The site on this target, an RNA polymerase sigma-70 region 2 domain-containing protein from an unclassified Thermotoga, poses a mixed chemical problem. Its helices and loops set aromatic and aliphatic side chains among charged ones, so a binder must cover greasy surface without leaving buried polar groups unpaired. Nothing here has been assayed: structures and binding outcomes alike are computed.

Target sequence: MKSRTERNELFMKYIPLMRSTASRFWKKYKKKIMSYEDLYQTICYLFLYAYELWDPERGKFGPHLKNVLEYKLKAMMKGEKAPRSKEYPFSFLKPKYTLKEEVG

Starting antibody Fv: VH: QVQLQQSGPELVRPGASVKISCKASGYTFTSYRMNWVKQRPGQGLEWIGWIRPDNGNTKYNEKFKGKATLTVDKSSSTAFMQLSSLTSEDSAVYFCATETTDILAYWGQGTTVTVSS VL: DIVMTQAAFSNPVTLGTSASISCRSSKSLLKDNLFYALYWYLQRPGQSPQLLIYREFIRLSGVPDRFSGSGSGTDFALRISRVEAEDVGVYYCGQALQLPYTFGTGTKLELK

Computed backbone of the complex, before any changes:
């Protein structure tokens, strides 16, 4: 059912949604965001995360992707943990808008 | 707009050292690793290492340990690479490249180092 | 170190036709069980490398859709449909799965 070929095809299909999501968050949160391209790269990563979580028997991918993007990006804007390299905190946000990593 | 502006060409003698610079603009310098890449004619691209501008921590390709030293000046948003004990094997174009999201997305224009007797 | 292998030249192509450039890694480039950490760069004569494709198949913003990446495991390809004169240059694959980051030796795209 799920395969890398299907995933990559779905990625191409949903580029318009990912671009529109990027534009909307860029417009609203530009002061917090490092760059448009960094935001878009983060959204592309979230696509891969959303596909891995997706259960086709529970719903269509489009609404699932939209929900994951909205939830995760809004959480990151509040300074919550992001799915990025642990060597850099929330790299698509400017440093003063990110939570510090826990020591340990 | 992200820009990486590198210092100009260097002509140096064997045994000397050279320090090349990479000035960053259009993004927060301290949030991304700065990478350095060597290109010799016919040899393709070799990763030298990276530096975290926020704390100065480095990782080097083992091949370049003792040859390259990476530093930053946060106040000027500038990364530096010093090459020591130069030989003809060090004649190359050197690029800085900023790493966004684990991707070397933005590259400087390159600095040509020529080691000649 | 992960060895990245490319042929030095592609078969020459006619403008408007397709080209394919291959890259092989010495080990799987799967990262986080999510994507292949495989990247494609174009270096035009006299210029710095330009990122085209990251994570095996994702185009960087501004890269034309005639560039596409594919592959799995250790075998990867960059396909260029409707080749244009501006596509001439050397194509490098690179990996960012583990340090040291490594690149292929480059494949030169030539026009007939």
């Amino acid at each position: 059912m799920k395969s890398r070929t299907e995933r990559n095809e779905l990625f191409m299909k949903y580029i318009p949604l990912m671009r529109s999501t990027a534009s909307r968050f860029w417009k609203k949160y530009k002061k917090k965001i490092m760059s448009y391209e960094d935001l878009y790269q983060t959204i592309c990563y979230l696509f891969l995360y959303a596909y891995e979580l997706w259960d086709p028997e529970r719903g269509k991918f489009g609404p699932h992707l939209k929900n994951v993007l909205e939830y995760k990006l809004k959480a990151m804007m509040k300074g919550e943990k992001a799915p990025r390299s642990k060597e850099y905190p929330f790299s698509f946000l400017k440093p003063k808008y990110t939570l510090k990593e826990e020591v340990g | 707009q992200v820009q990486l502006q590198q210092s100009g060409p260097e002509l140096v003698r064997p045994g000397a050292s050279v320090k090349i610079s990479c000035k960053a603009s259009g993004y927060t310098f301290t949030s991304y690793r700065m990478n350095w890449v060597k290109q010799r004619p016919g040899q393709g691209l070799e990763w030298i290492g990276w530096i975290r501008p926020d704390n100065g921590n480095t990782k080097y390709n083992e091949k370049f340990k003792g040859k390259a030293t990476l530093t930053v000046d946060k106040s000027s948003s500038t990364a530096f690479m010093q090459l020591s004990s130069l030989t003809s094997e060090d004649s190359a174009v050197y690029f800085c490249a900023t790493e966004t999201t684990d991707i070397l997305a933005y590259w400087g224009q390159g600095t040509t180092v020529t080691v000649s007797s | 170190d992960i060895v990245m292998t490319q042929a030095a030249f592609s078969n020459p192509v006619t403008l408007g036709t397709s080209a394919s450039i291959s890259c092989r890694s010495s080990k799987s480039l799967l990262k986080d069980n999510l994507f292949y950490a495989l990247y494609w760069y174009l270096q035009r004569p006299g210029q710095s490398p330009q990122l085209l494709i990251y994570r095996e198949f994702i185009r960087l913003s501004g890269v034309p859709d005639r560039f596409s990446g594919s592959g799995s495991g250790t075998d990867f390809a960059l396909r260029i449909s409707r080749v244009e004169a501006e596509d001439v240059g050397v194509y490098y694959c690179g990996q960012a799965l583990q340090l040291p980051y490594t690149f292929g030796t480059g494949t030169k795209l030539e026009l007939k």

Numbering is sequential along each chain. Binder residues are labelled heavy or light, and the others belong to the target. Each candidate is made from, and compared with, the template, meaning the best design so far.

## Candidate 1

Curator note: with heavy p.Ser31Ile and light p.Phe57Trp in place, the binder is predicted to bind about as well as the template, which stays. Heavy Ile31 keeps serine's contact with Met34 and also reaches Pro95. Light Trp57 still rests on Asn8 and Phe11 but loses Met12. Elsewhere, light Lys31 gains a salt bridge to Glu87 and heavy Arg33 stops packing on Tyr88, so gains and losses may cancel.

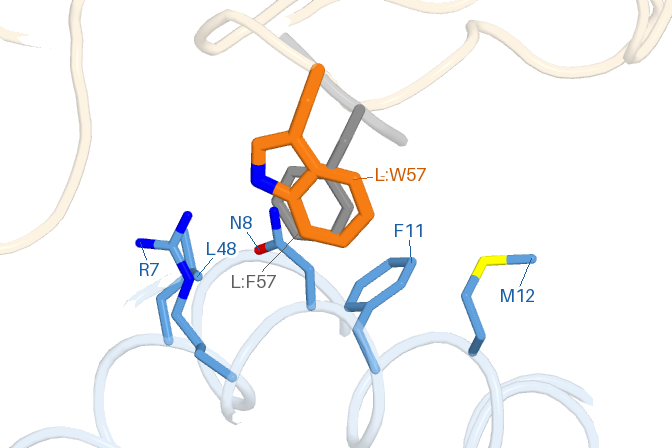
Light p.Phe57Trp, with the old side chain gray, the new one orange, and target Arg7, Asn8, Phe11, Met12 and Leu48 blue. Each close-up shows one of several predicted models, with close polar atoms joined by dashes; the description keeps to bonds found in a majority of the models.

## Candidate 2

Against the target, the light p.Glu56Arg and light p.Ser61Val variant is predicted to perform worse than the template, and it cannot be placed reliably. Light Glu56 only grazes Asn8, whereas light Ser61 hydrogen-bonds to Arg19 and Glu37. Valine has no hydroxyl to offer them, though the charge reversal could also be responsible.

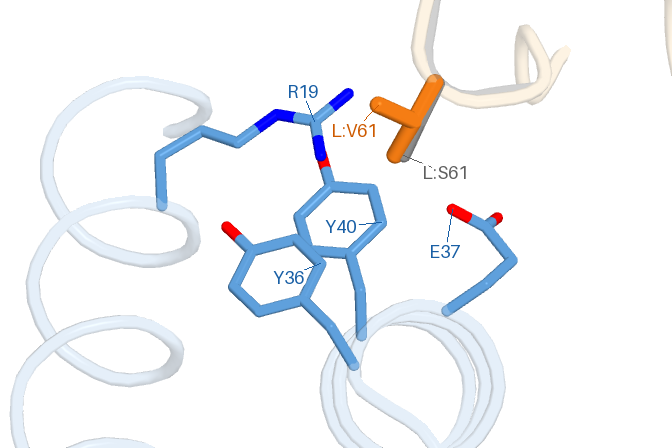
Light p.Ser61Val laid onto the earlier design's pose, near target Arg19, Tyr36, Glu37 and Tyr40.

## Candidate 3

With heavy p.Tyr32Trp in place, predicted binding rises, and this becomes the template. Like tyrosine, tryptophan lies against Met34 and Asp38 and hydrogen-bonds to Asp38, although the bonds to Tyr88 and Ser91 disappear. Heavy Ser31 now meets Pro95, light Asp32 hydrogen-bonds to Tyr45, and light Leu34 reaches Tyr49. The larger ring may help by settling both chains into a closer fit.

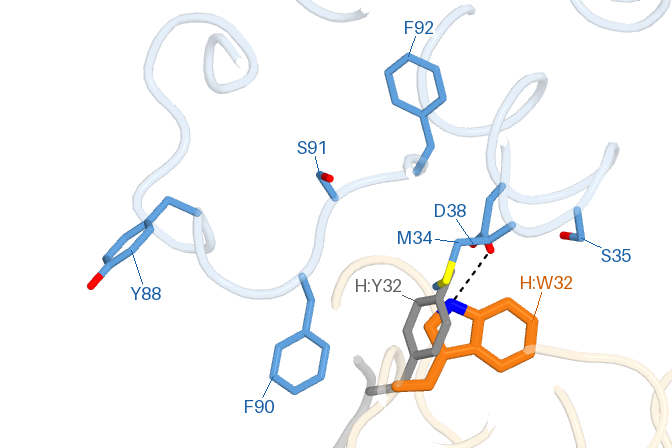
Heavy p.Tyr32Trp with target Met34, Ser35, Asp38, Tyr88 and Ser91.

## Candidate 4

The computed affinity of the light p.Tyr36Phe and light p.Phe57Ile variant comes out far behind the template's, with no dependable pose. Light Tyr36 packs on and hydrogen-bonds to Arg4, and phenylalanine lacks its hydroxyl. Light Phe57 covers Asn8, Phe11 and Leu48, a patch that branched isoleucine may fill poorly. Either loss could matter.

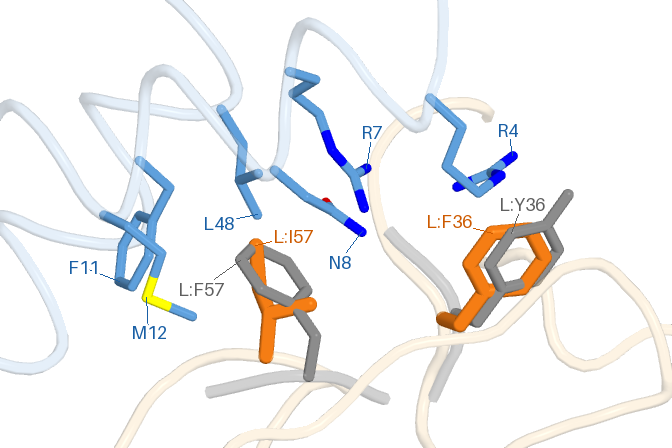
Light p.Phe57Ile and p.Tyr36Phe with target Arg4, Asn8, Phe11 and Leu48.

## Candidate 5

Curator note: with heavy p.Ser31Gly and light p.Ala37Leu in place, the binder is expected to bind far worse, and its position is uncertain. Glycine removes a side chain that touches Met34 and Pro95. Light Ala37 has no lasting target contact, but leucine there might crowd its own loop. The effects cannot be separated here.

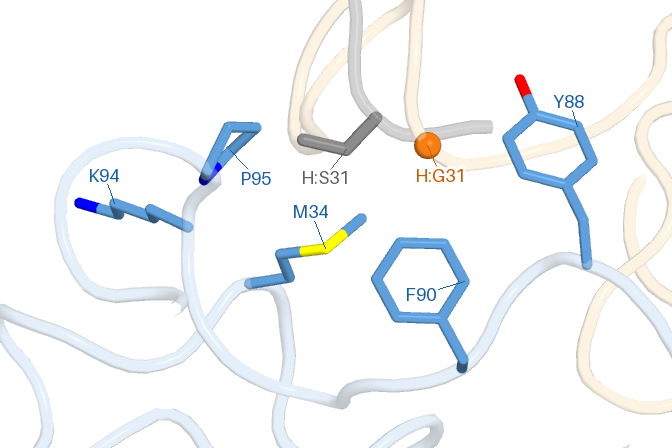
Heavy p.Ser31Gly with target Met34, Tyr88, Phe90, Lys94 and Pro95.

## Candidate 6

Against the target, the heavy p.Thr30Val and heavy p.Tyr106Gly variant performs far worse in the model, which finds no convincing complex. Heavy Thr30 only brushes Pro95, as heavy Tyr106 does Glu37, so contacts explain little. Replacing a large ring with glycine may unsettle CDR-H3.

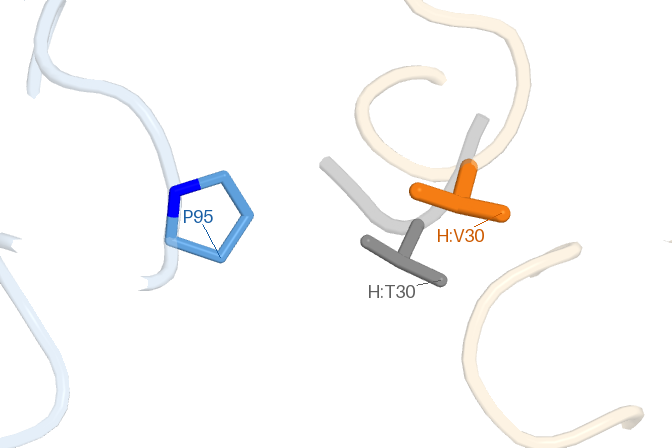
Heavy p.Thr30Val beside target Pro95.

## Candidate 7

With heavy p.Ser31Arg and heavy p.Trp32Met in place, predicted binding stays level, and the template is unchanged. Heavy Arg31 retains Met34 and Pro95 and adds a hydrogen bond to Ser91. Heavy Met32 holds Met34 but gives up both the packing and the hydrogen bond at Asp38. The arginine's bond and a new one from the light Gly71 backbone to Arg4 may compensate.

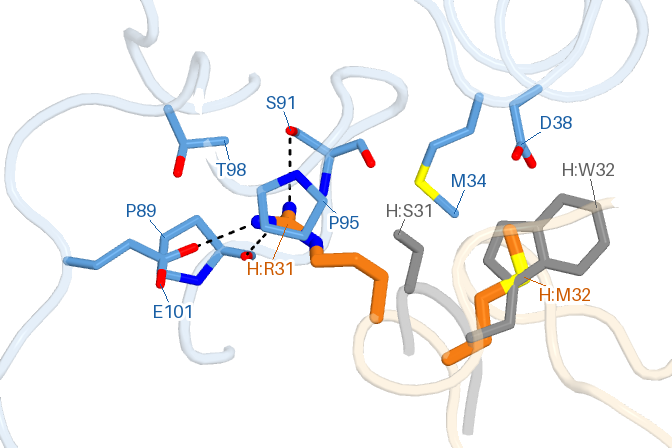
Heavy p.Ser31Arg and p.Trp32Met with target Met34, Asp38, Ser91 and Pro95.

## Candidate 8

The predicted affinity of the light p.Tyr54Arg variant comes out behind the template's. This framework tyrosine packs on Gln41. Arginine does too, adding a hydrogen bond to it and a salt bridge to Glu37, while heavy Thr101 gains contact with Asp38. However, heavy Thr101 loses its bond to Gln41, light Asp32 its bond to Tyr45, and light Leu34 its contact with Tyr49. The new charge pair apparently fails to repay that disturbance.

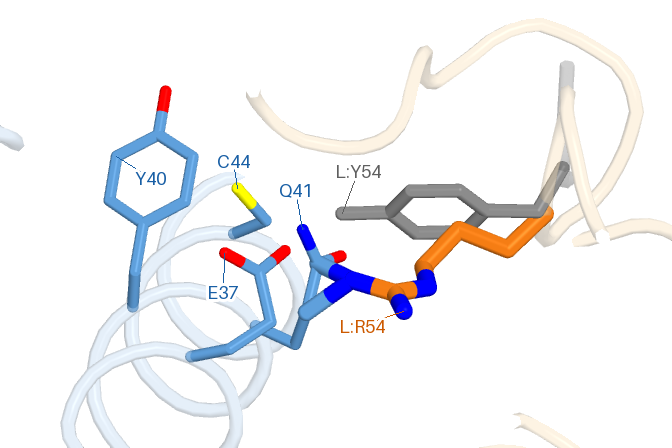
Light p.Tyr54Arg with target Glu37, Tyr40, Gln41 and Cys44.

## Candidate 9

Curator note: with light p.Leu34Val in place, the binder is predicted to bind far worse and has no trustworthy pose. Light Leu34 nestles against Tyr45, Leu48, Tyr49 and Glu52 while its backbone hydrogen-bonds to Arg7. Valine is also hydrophobic, but it is shorter and branches next to the backbone, so shape is the likely problem.

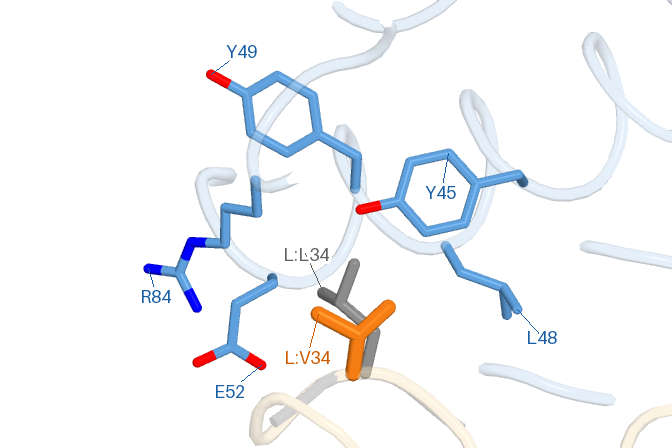
Light p.Leu34Val with target Tyr45, Leu48, Tyr49, Glu52 and Arg84.

## Candidate 10

Against the target, the heavy p.Arg52Ser and light p.Asp32Ser variant is modelled as on par with the template, which is retained. Neither residue at heavy 52 makes a persistent contact. Light Ser32 trades aspartate's hydrogen bond to Tyr45 for a backbone bond to Arg84 and packing on Glu87, seemingly an even exchange.

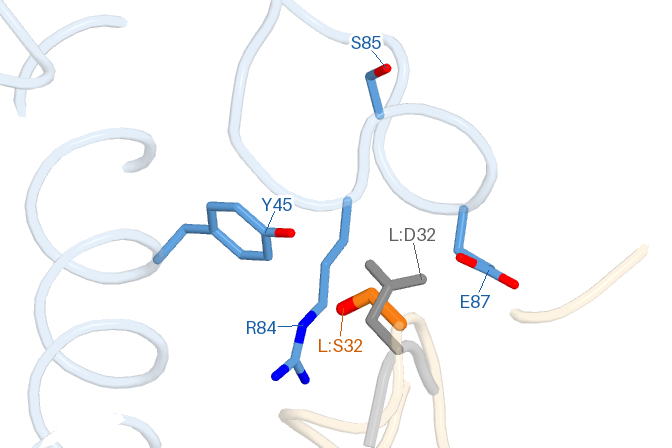
Light p.Asp32Ser with target Tyr45, Arg84, Ser85 and Glu87.

## Candidate 11

With light p.Leu34Pro in place, predicted binding falls steeply, and no reliable complex emerges. Proline lacks leucine's reach toward Tyr45, Leu48, Tyr49 and Glu52. It also constrains the backbone that bonds to Arg7, so both packing and loop geometry may suffer.

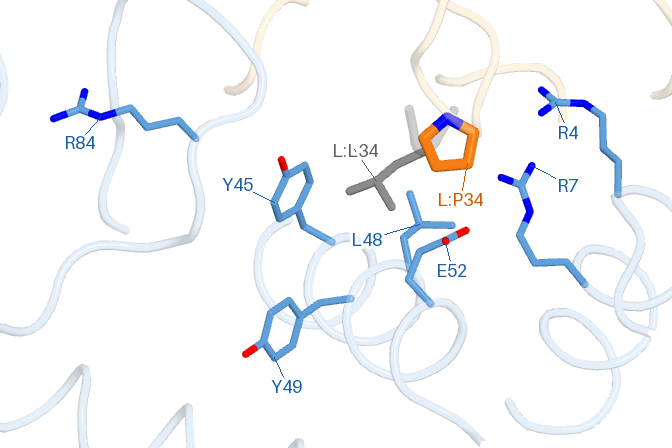
Light p.Leu34Pro with target Arg7, Tyr45, Leu48, Tyr49 and Glu52.

## Candidate 12

The computed affinity of the heavy p.Ile103Asp variant comes out far behind, and its placement is unresolved. Heavy Ile103 makes only glancing contact with Gln41, too little to explain the drop. Aspartate may be costly to bury here, or may disturb CDR-H3.

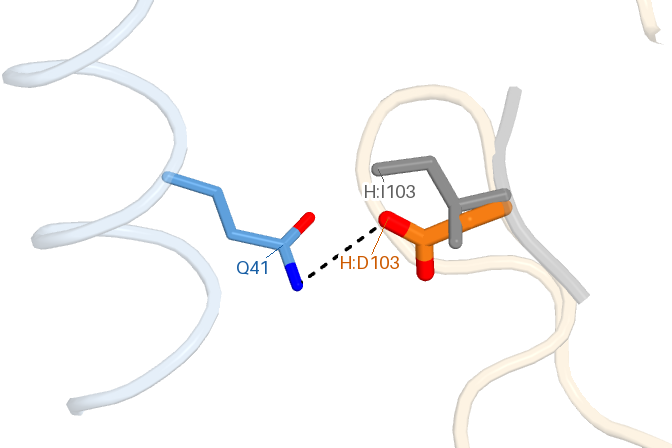
Heavy p.Ile103Asp beside target Gln41.

## Candidate 13

Curator note: with heavy p.Ser31Gly and light p.Asn33Gly in place, the binder is expected to bind far better, and it becomes the template. Contacts do not explain this. Heavy Gly31 draws back to a faint touch on Met34 and Pro95, light 33 still only skims Glu52 and Arg84, and heavy Thr101 loses its bond to Gln41. Glycine may relieve loop strain, though neither mutation can be credited alone. The result also shifts suspicion in candidate 5 toward light p.Ala37Leu.

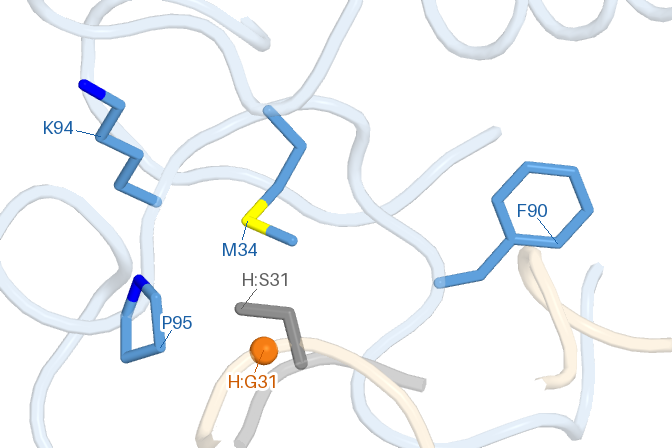
Heavy p.Ser31Gly with target Met34, Phe90, Lys94 and Pro95.

## Candidate 14

Against the target, the heavy p.Trp32Tyr and light p.Leu34Ile variant is predicted to perform far worse than the template. Heavy Tyr32 keeps Met34 and the bond to Asp38 but loses Ser35, while heavy Arg33 gains packing on Tyr88. Light Ile34 retains Leu48, Tyr49 and Arg84 but loses Tyr45, Glu52 and the backbone bond to Arg7. Given candidates 3, 9 and 11, both mutations may contribute.

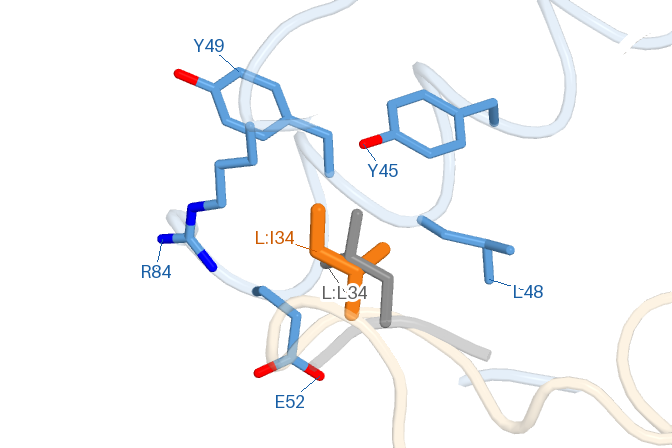
Light p.Leu34Ile with target Tyr45, Leu48, Tyr49, Glu52 and Arg84.

## Candidate 15

With heavy p.Ala105Tyr in place, modelled binding stays level, and the mutation is not kept. Tyrosine reaches Glu37, where alanine has no stable target contact. Backbone bonds form from heavy Thr101 to Asp38 and from light Gly71 to Arg4, but light Tyr36 stops packing on Arg4 and light Ile58 leaves Cys44, perhaps offsetting the gains.

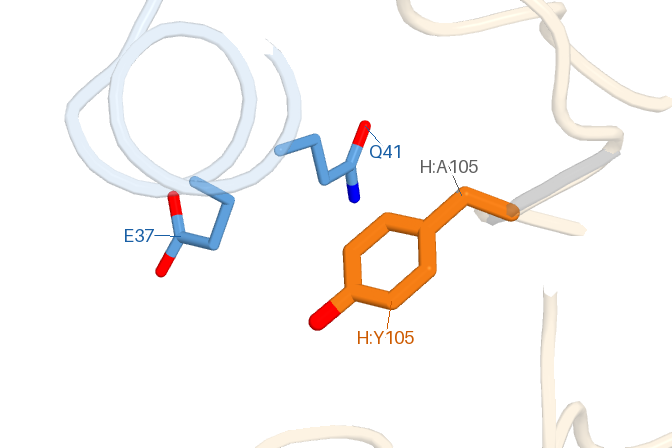
Heavy p.Ala105Tyr with target Glu37 and Gln41.

## Candidate 16

The predicted affinity of the heavy p.Glu99Asn and heavy p.Ala105Tyr variant comes out ahead, and both mutations enter the template. Heavy Tyr105 again rests on Glu37, and heavy Tyr27 now meets Met34. Since the tyrosine alone is neutral, the asparagine appears to make the difference, at least in its company. Heavy 99 has no steady target contact in either form, but removing a negative charge may ease the approach to acidic Glu37 and Asp38.

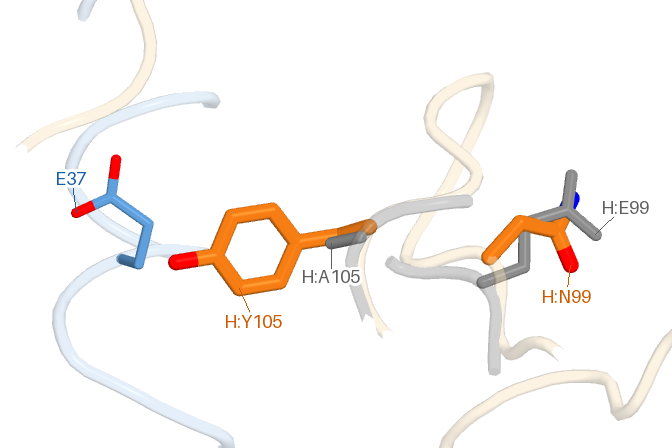
Heavy p.Ala105Tyr and p.Glu99Asn with target Glu37.

## Candidate 17

Curator note: with light p.Phe57Asn in place, the binder is predicted to bind far worse, with no credible pose. Light Phe57 spreads across Arg7, Asn8, Phe11 and Leu48, which small, polar asparagine probably cannot cover. Together with the tryptophan and isoleucine candidates, this suggests a preference for an aromatic ring.

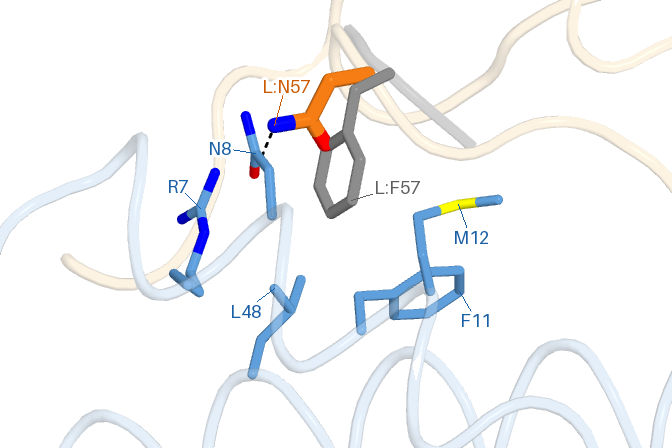
Light p.Phe57Asn with target Arg7, Asn8, Phe11, Met12 and Leu48.

## The resulting design

Candidate 16 is the best overall, carrying heavy p.Ser31Gly, p.Tyr32Trp, p.Glu99Asn and p.Ala105Tyr with light p.Asn33Gly. It is predicted to bind far better than the starting Fv, through a confidently modelled interface.

Final sequence: VH: QVQLQQSGPELVRPGASVKISCKASGYTFTGWRMNWVKQRPGQGLEWIGWIRPDNGNTKYNEKFKGKATLTVDKSSSTAFMQLSSLTSEDSAVYFCATNTTDILYYWGQGTTVTVSS VL: DIVMTQAAFSNPVTLGTSASISCRSSKSLLKDGLFYALYWYLQRPGQSPQLLIYREFIRLSGVPDRFSGSGSGTDFALRISRVEAEDVGVYYCGQALQLPYTFGTGTKLELK

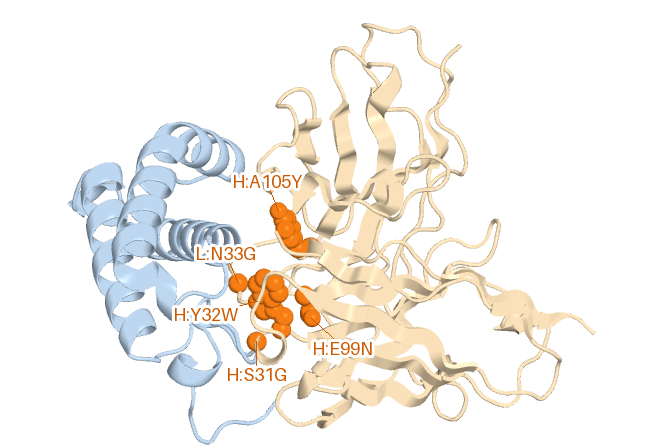
The whole final complex, with the target pale blue, the binder pale orange and side chains that differ from the start as orange spheres.

## What the target wants

The predictions favor well-shaped hydrophobic anchors on the light chain: leucine at light 34 against Tyr45, Leu48 and Tyr49, and an aromatic ring at light 57 over Phe11. Light Phe35 and Ile58 extend this packing. Around it, the final model pairs light Tyr36 with Arg4, light Glu56 with Arg7, light Ser61 with Arg19, and both light Lys31 and heavy Arg33 with Glu87.

At heavy 32, the predictions favor tryptophan over tyrosine against Met34 and Asp38, although methionine is tolerated alongside heavy Arg31. They also favor glycines at heavy 31 and light 33 together, and neutral asparagine at heavy 99 with tyrosine at heavy 105.

They argue against valine, proline and probably isoleucine at light 34, a small polar residue at light 57, aspartate in place of heavy Ile103, and arginine in place of light Tyr54, even though that arginine makes a salt bridge.